Side-chain swaps in a minibinder against the ribonuclease P protein component

The target is the ribonuclease P protein component.

Target sequence: MQKGAKGWPYRSKPVRFGYGNSLRLTEKRHFDRVFRQASVRRAHPPLRLIAIPNAKTTPRLGIVVGKRALRRAVDRNRLKRAIRESFRNEQHRLPSMDIIIQAMPGKDGMNDSTEWANALSLLWKDLNGEG

Starting binder sequence: QDIDFAKLVKDSEPDYVDMDDADGTTYPAALYEYKDKNGKKYDVYMVIDEDGEIYFNVTEAFEQ

Predicted starting complex, target first:
Amino acid sequence: MQKGAKGWPYRSKPVRFGYGNSLRLTEKRHFDRVFRQASVRRAHPPLRLIAIPNAKTTPRLGIVVGKRALRRAVDRNRLKRAIRESFRNEQHRLPSMDIIIQAMPGKDGMNDSTEWANALSLLWKDLNGEG
Amino acid sequence: QDIDFAKLVKDSEPDYVDMDDADGTTYPAALYEYKDKNGKKYDVYMVIDEDGEIYFNVTEAFEQ
């Protein structure tokens, strides 16, 4: 096991790894809980959704966008903004869930804002069909 | 879940992802695929927080 270097695995420094499955895991809050206990999993390429009911009064949004889906940071930021705007417009109609929207690598229309809007509309409908 | 994370990271090529949480915090992460002894597939996120602590989040992979 190596210790010391901090940062991303693809940088020049070694990445410290934990011991066992709970490497000083204090809080990844929304992502850890949603990933472990997802009750809704839906895909409408180029996007997909994972969600779980929360104990709050409002939905909460998480976003995952990787380099394999959109190589350029400017494009990833464009997608994130589109997702946030769509969520903001929809949130008062959504059930109280912790929701993760993920970009799917290698899908047609991945860098097409019309396809993003179409996918998001369908994902939100799937979530409302649960409630 | 008894994943050998050190071996996974050593032997695999990740996707590098941004994880934006509800509070607006961005966590840089590396996404690995893991297949257990029964052939079931998992997505494994290696996340580094603002203090430099490393966490692993595991979820079932989508069937695609």

Every structure and every effect on binding described here comes from computation, and none has been measured.

1. The first round puts glutamine in place of binder Asp20 and aspartate in place of Tyr27, and the variant is predicted to bind worse than the start. Asp20, on the binder's first strand, forms salt bridges with target Lys80 and Arg84, while Tyr27, on the second, only grazes target Trp8. The variant has no reliable pose. Losing the charge at position 20 is a plausible cause, but the two swaps cannot be separated.

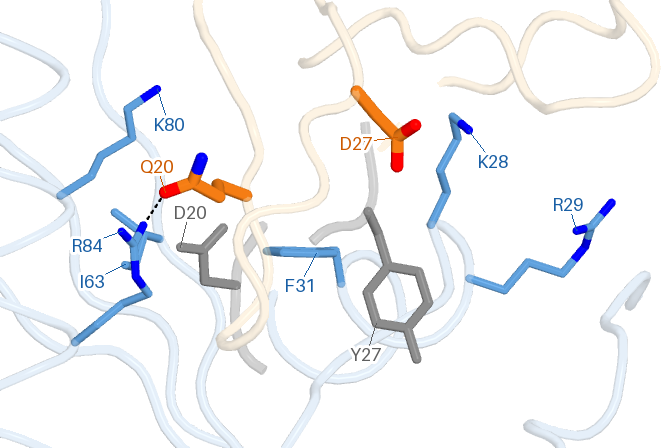
Glutamine in place of Asp20 and aspartate in place of Tyr27, with old side chains gray, new ones orange, and target residues, including Lys80 and Arg84, blue. Here and below, any dashes link polar atoms that lie close in one sampled model; the text follows the consensus of the predictions, so the two can differ.

2. Aspartate in place of Glu53, together with leucine in place of Ala61, is disfavored by the calculation. Glu53, on the fourth strand, pairs with target Arg16 and Arg24, and the loop residue Ala61 just reaches target Arg41. A shorter acid may fall short of the two arginines, although the variant cannot be placed confidently enough to tell.

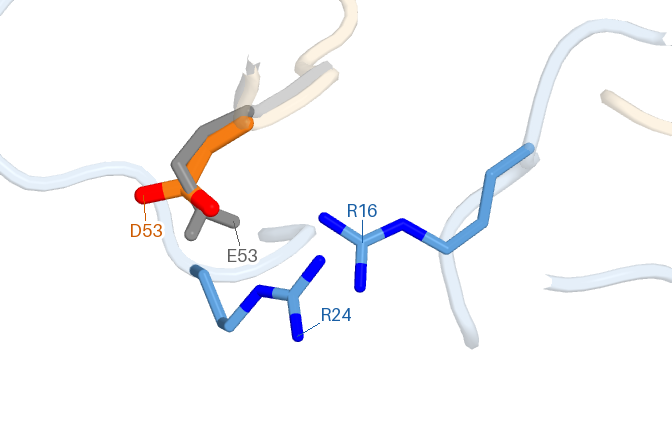
Aspartate in place of Glu53, overlaid on the earlier pose, with target Arg16 and Arg24.

3. With leucine in place of Asp21 and tyrosine in place of Phe62, the design is predicted to bind far worse. Asp21, on the first strand, has only marginal contact with target Phe31 and Leu61, whereas the loop residue Phe62 rests against target Arg41, Arg42, Arg48 and Ile50. An added hydroxyl might fit poorly there, but without a dependable pose the cause stays open. The start remains the running best.

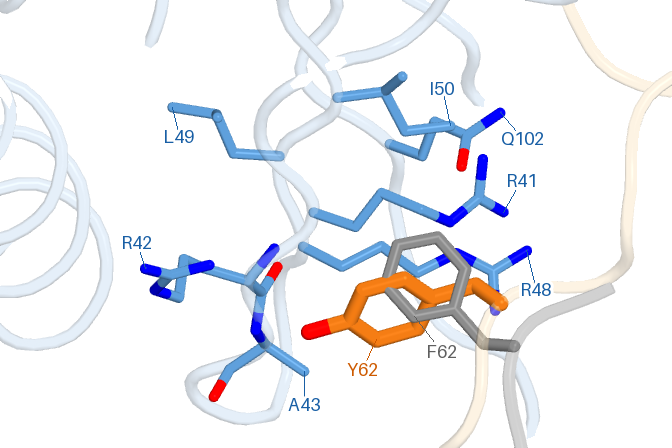
Tyrosine in place of Phe62, overlaid on the earlier pose, with target Arg41, Arg42, Arg48 and Ile50.

4. Glutamate in place of Asp18 and leucine in place of Asn57 are strongly favored by the calculation, and both enter the running best. In a shifted pose, Glu18 keeps the first strand's backbone hydrogen bond to target Val65 and the salt bridges to target Arg76 and Lys80, and its longer chain now also lies against Arg76. Leu57, on the fourth strand, meets target Asp32 and Phe35 as asparagine did, but a nonpolar side chain probably suits the aromatic ring better. Either swap could supply the gain.

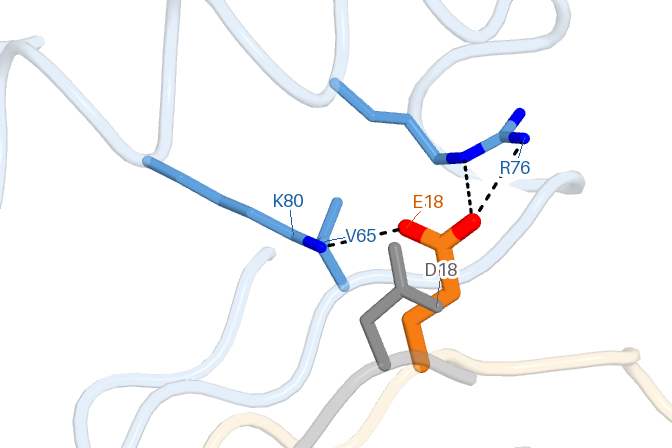
Glutamate in place of Asp18, with target Val65, Arg76 and Lys80.

5. Isoleucine in place of Met19 is predicted to be helpful and is carried forward. At this first-strand position, methionine touches target Phe31 and Phe35, while isoleucine touches Phe31 and Val64. Its branched shape may suit both the strand and this hydrophobic patch. The pose also moves, letting binder Asp21 hydrogen-bond to the backbone of target His30 and Phe31.

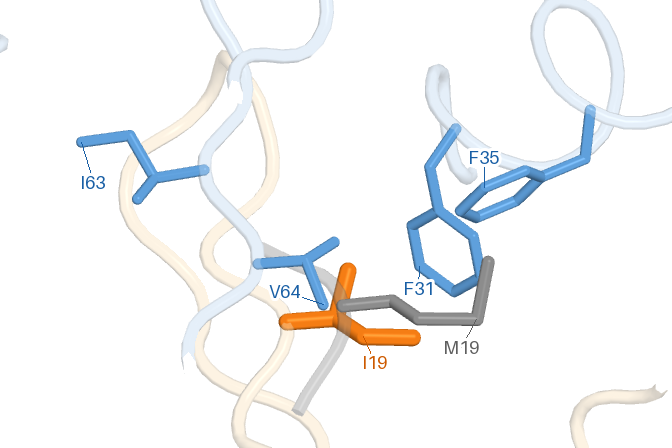
Isoleucine in place of Met19, with target Phe31, Phe35 and Val64.

6. Aspartate in place of Glu50 is predicted to be harmless but no better, so the running best stands. Glu50 reaches from a binder loop to form a salt bridge with target Arg29, which the shorter aspartate hardly contacts. That ion pair apparently contributes little, unless the accompanying shift in pose compensates.

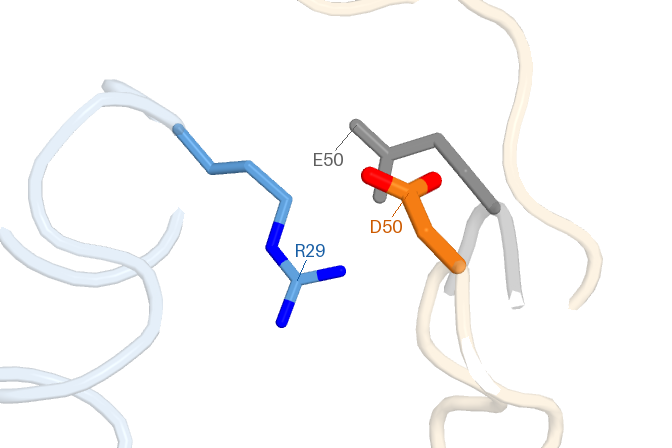
Aspartate in place of Glu50, with target Arg29.

7. This round combines proline in place of Ala22 with tyrosine in place of Leu57, and is predicted to be very harmful. Leu57 sits against target Phe31, Asp32, Phe35 and Arg36, but tyrosine leaves that helix to touch target Leu25 and hydrogen-bond to the Val15 backbone. Loop position 22 moves from target His30 to Arg60, Leu61, Gly62 and Asp98, and binder Ile19 loses target Phe31. Either the bulky ring or the rigid proline could be displacing the binder.

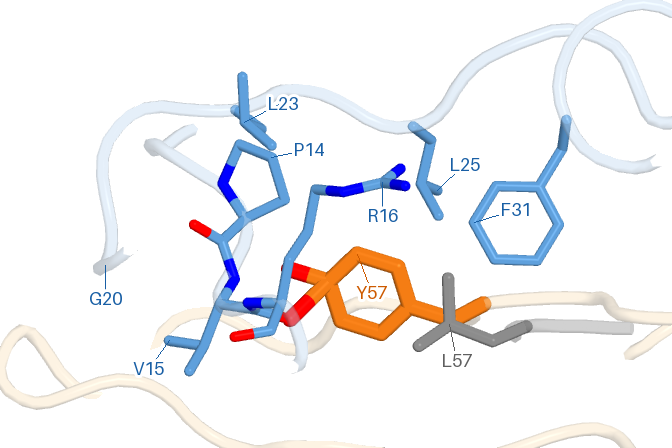
Tyrosine in place of Leu57, with target Val15, Leu25 and Phe31.

8. The calculation is essentially indifferent to aspartate in place of Glu13 plus methionine in place of Phe62, and neither is kept. Loop position 13 binds target Arg68 through its backbone, which either acid can do. Met62 retains the contacts with target Arg41, Arg42, Arg48 and Ile50, suggesting that a flexible nonpolar chain can stand in for the ring.

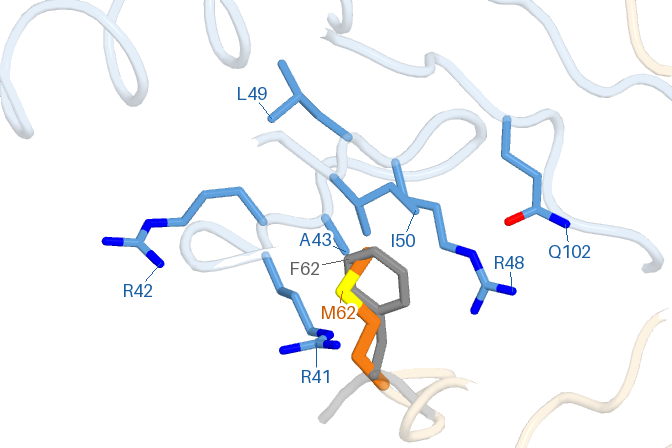
Methionine in place of Phe62, with target Arg41, Arg42, Arg48 and Ile50.

9. With alanine in place of Leu57, the design is predicted to bind far worse. The methyl group only skims target Asp32 and Phe35, where leucine covers both along with Phe31 and Arg36. Binder Tyr55 also loses its hydrogen bond to target Asp32. This single swap shows that position 57 matters, probably because enough nonpolar bulk is needed to cover the helix face.

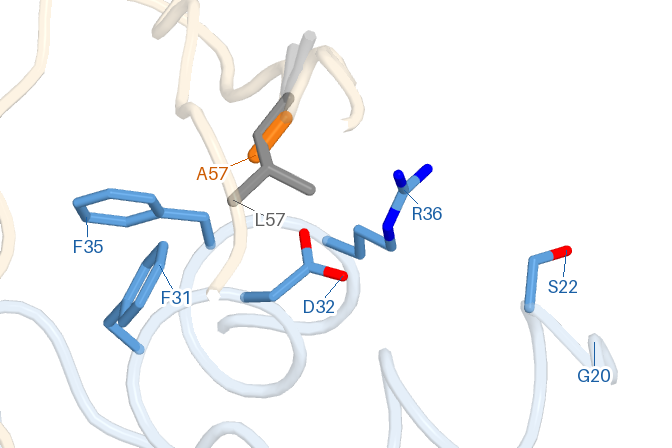
Alanine in place of Leu57, with target Phe31, Asp32, Phe35 and Arg36.

10. Isoleucine in place of Thr25 and proline in place of Glu60 give a design that is predicted to bind better and becomes the running best. Ile25, on the second strand, meets target Asn21, where threonine had no consistent partner. Pro60, on the fourth strand, keeps the backbone hydrogen bond to target Arg41 and adds packing against it. As the pose adjusts, binder Val9 gains target Trp8, while binder Asp21 gives up its bonds to target His30 and Phe31. Neither swap can be credited alone.

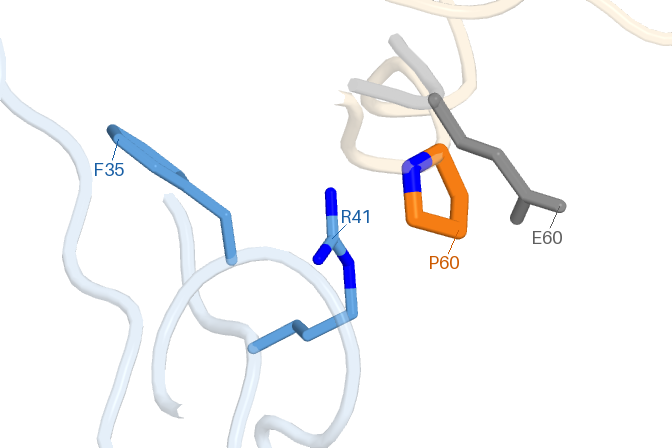
Proline in place of Glu60, with target Phe35 and Arg41.

11. Asparagine in place of Pro60 is strongly disfavored by the calculation. The backbone hydrogen bond to target Arg41 survives, but the packing against it disappears, and binder Val9 and Ile48 lose target Trp8 and Lys13, respectively. The proline ring therefore seems important, through its own contact or through the restraint it places on the backbone.

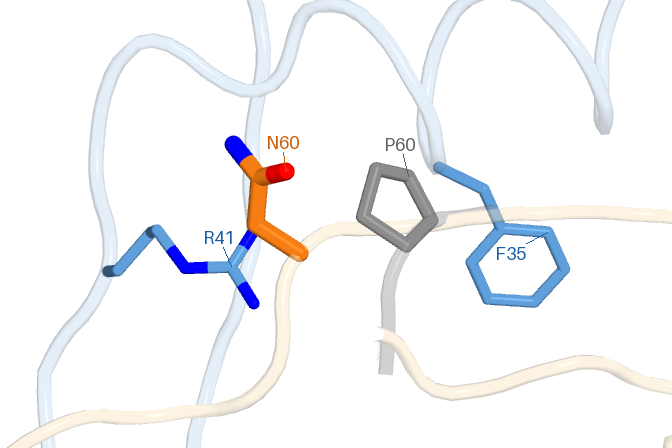
Asparagine in place of Pro60, with target Phe35 and Arg41.

12. Valine in place of Thr59, paired with tryptophan in place of Phe62, is predicted to be harmful. Valine still touches target Phe35 but lacks threonine's hydroxyl, and the hydrogen bonds to the Phe35 backbone and target Arg41 vanish. Binder Pro60 also loses its bond to Arg41. Trp62 keeps most of phenylalanine's neighbors, trading target Ala43 for Leu49. The lost hydrogen bonds are the likelier explanation, though the larger ring may contribute.

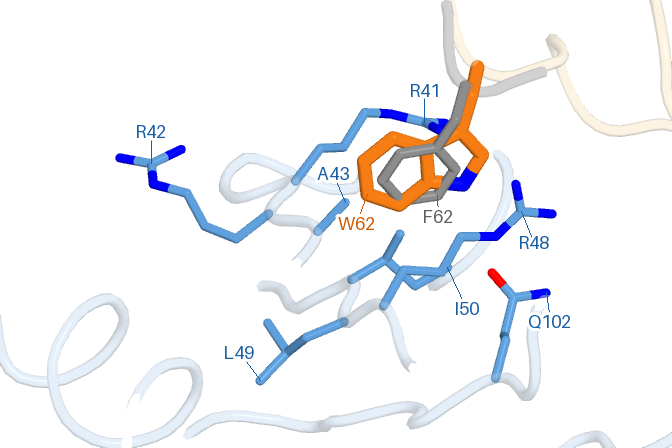
Tryptophan in place of Phe62, with target Arg41, Ala43, Arg48, Leu49 and Ile50.

13. A variant with leucine in place of Glu18 and isoleucine in place of Pro60 is predicted to bind far worse. No trustworthy pose emerges, so its contacts are unknown. Leucine cannot form Glu18's salt bridges with target Arg76 and Lys80, and isoleucine removes the rigid ring beside target Arg41. Both losses may count.

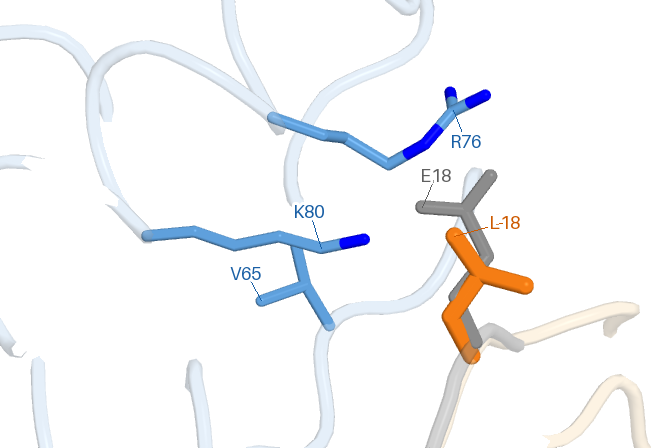
Leucine in place of Glu18, overlaid on the earlier pose, with target Val65, Arg76 and Lys80.

14. Arginine in place of Glu18, made alone, is predicted to be very harmful. The swap puts a positive charge where an acid had paired with target Arg76 and Lys80. Repulsion is the natural inference, although the modelled complex is too uncertain to show it.

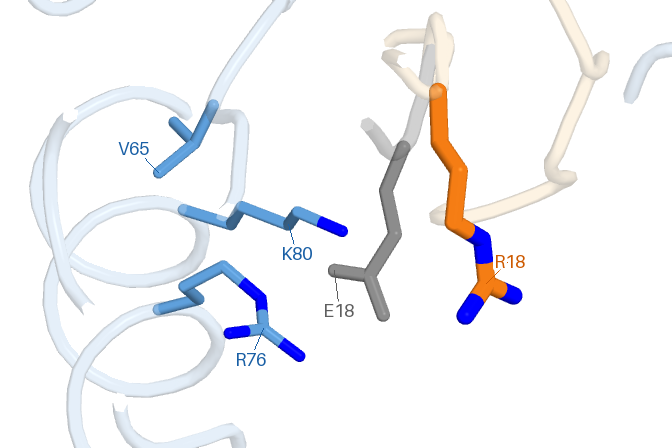
Arginine in place of Glu18, with target Val65, Arg76 and Lys80.

15. Tyrosine in place of Glu50 and tryptophan in place of Thr59 are heavily disfavored by the calculation. In the running best, Glu50 now hydrogen-bonds to the backbone of target Leu23 and Leu25 and lies against Arg24, whereas tyrosine finds no lasting contact. Trp59 abandons target Phe35 and Arg41 for Ile50 and Ile100 as the binder shifts. Two polar anchors thus go at once, and the new hydrophobic contacts apparently cannot replace them.

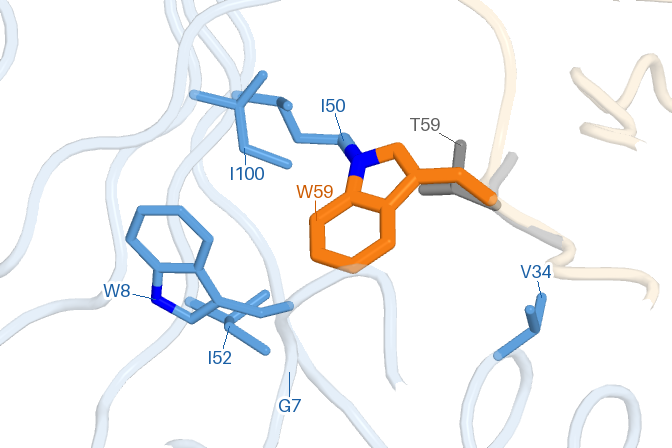
Tryptophan in place of Thr59, with the earlier binder overlaid on the new pose beside target Ile50 and Ile100.

16. With leucine in place of Ile19, the design is predicted to bind about as well, and isoleucine stays. Both isomers contact target Phe31 and Val64, so the patch seems to accept either branching pattern. Binder Pro60 loses its packing on target Arg41 without evident cost, hinting that proline's value lies more in shaping the backbone.

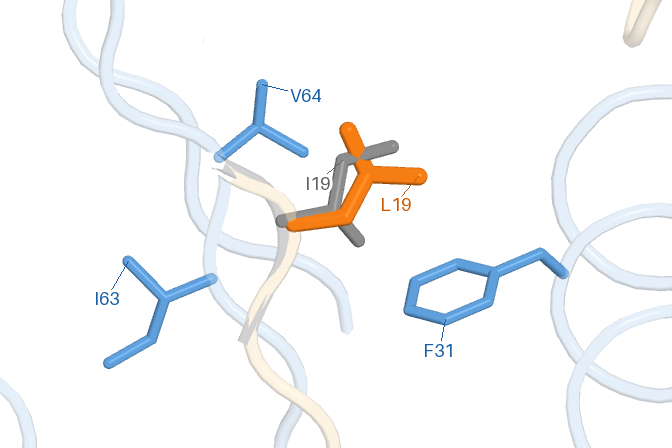
Leucine in place of Ile19, with target Phe31, Ile63 and Val64.

17. Asparagine in place of Tyr16, combined with serine in place of Ile19, is predicted to be severely harmful. Tyr16, on the first strand, leans on target Arg16 and Lys67 and pairs with the Lys67 backbone. The variant adopts a different pose, in which Asn16 meets target Ile63, Val64 and Lys80 and Ser19 has no stable partner. Removing two large side chains may cost the strand its alignment on the target.

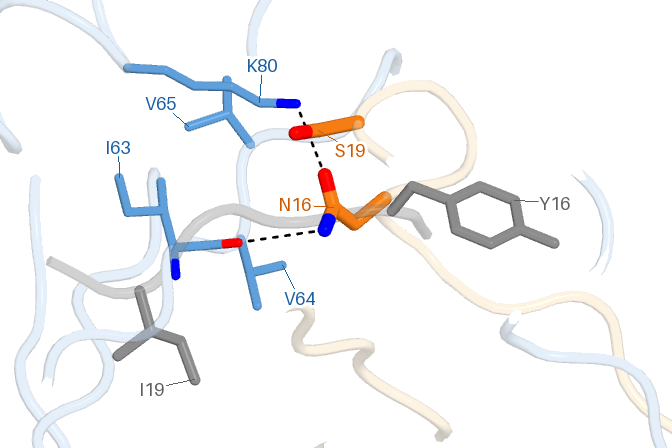
Asparagine in place of Tyr16 and serine in place of Ile19, with the earlier binder overlaid on the new pose beside target Ile63, Val64, Val65 and Lys80.

The best design overall comes from round 10 and is predicted to bind far better than the start. It carries five swaps, giving Glu18, Ile19, Ile25, Leu57 and Pro60.

Final binder sequence: QDIDFAKLVKDSEPDYVEIDDADGITYPAALYEYKDKNGKKYDVYMVIDEDGEIYFLVTPAFEQ

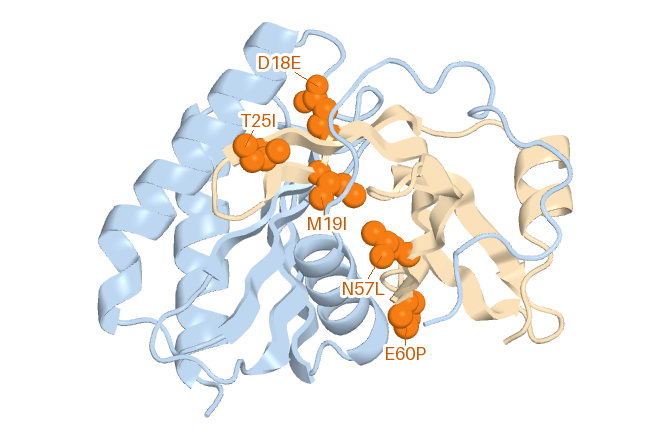
The final complex, with the target pale blue, the binder pale orange, and side chains that differ from the start as orange spheres.

Against this target, the predictions favor a binder whose first strand pairs with the backbone of target Ile63, Val65 and Lys67. Along that strand they favor acids at binder positions 18 and, less certainly, 20, facing target Arg76, Lys80 and Arg84. Between the acids, isoleucine or leucine at position 19 covers target Phe31 and Val64.

On the fourth strand, they favor leucine at binder position 57 against the target helix bearing Phe31 and Phe35, proline at 60 beside target Arg41, and probably a hydrogen-bonding threonine at 59. Phenylalanine or methionine serves at loop position 62. The separate worth of binder Ile25 is untested.

The clearest things to avoid, each disfavored as a single swap, are a positive charge at 18, a very small side chain at 57 and asparagine at 60. Paired swaps also caution against removing the charge at 18 or 20, small polar residues at 16 and 19, and large aromatics at 57 or 59.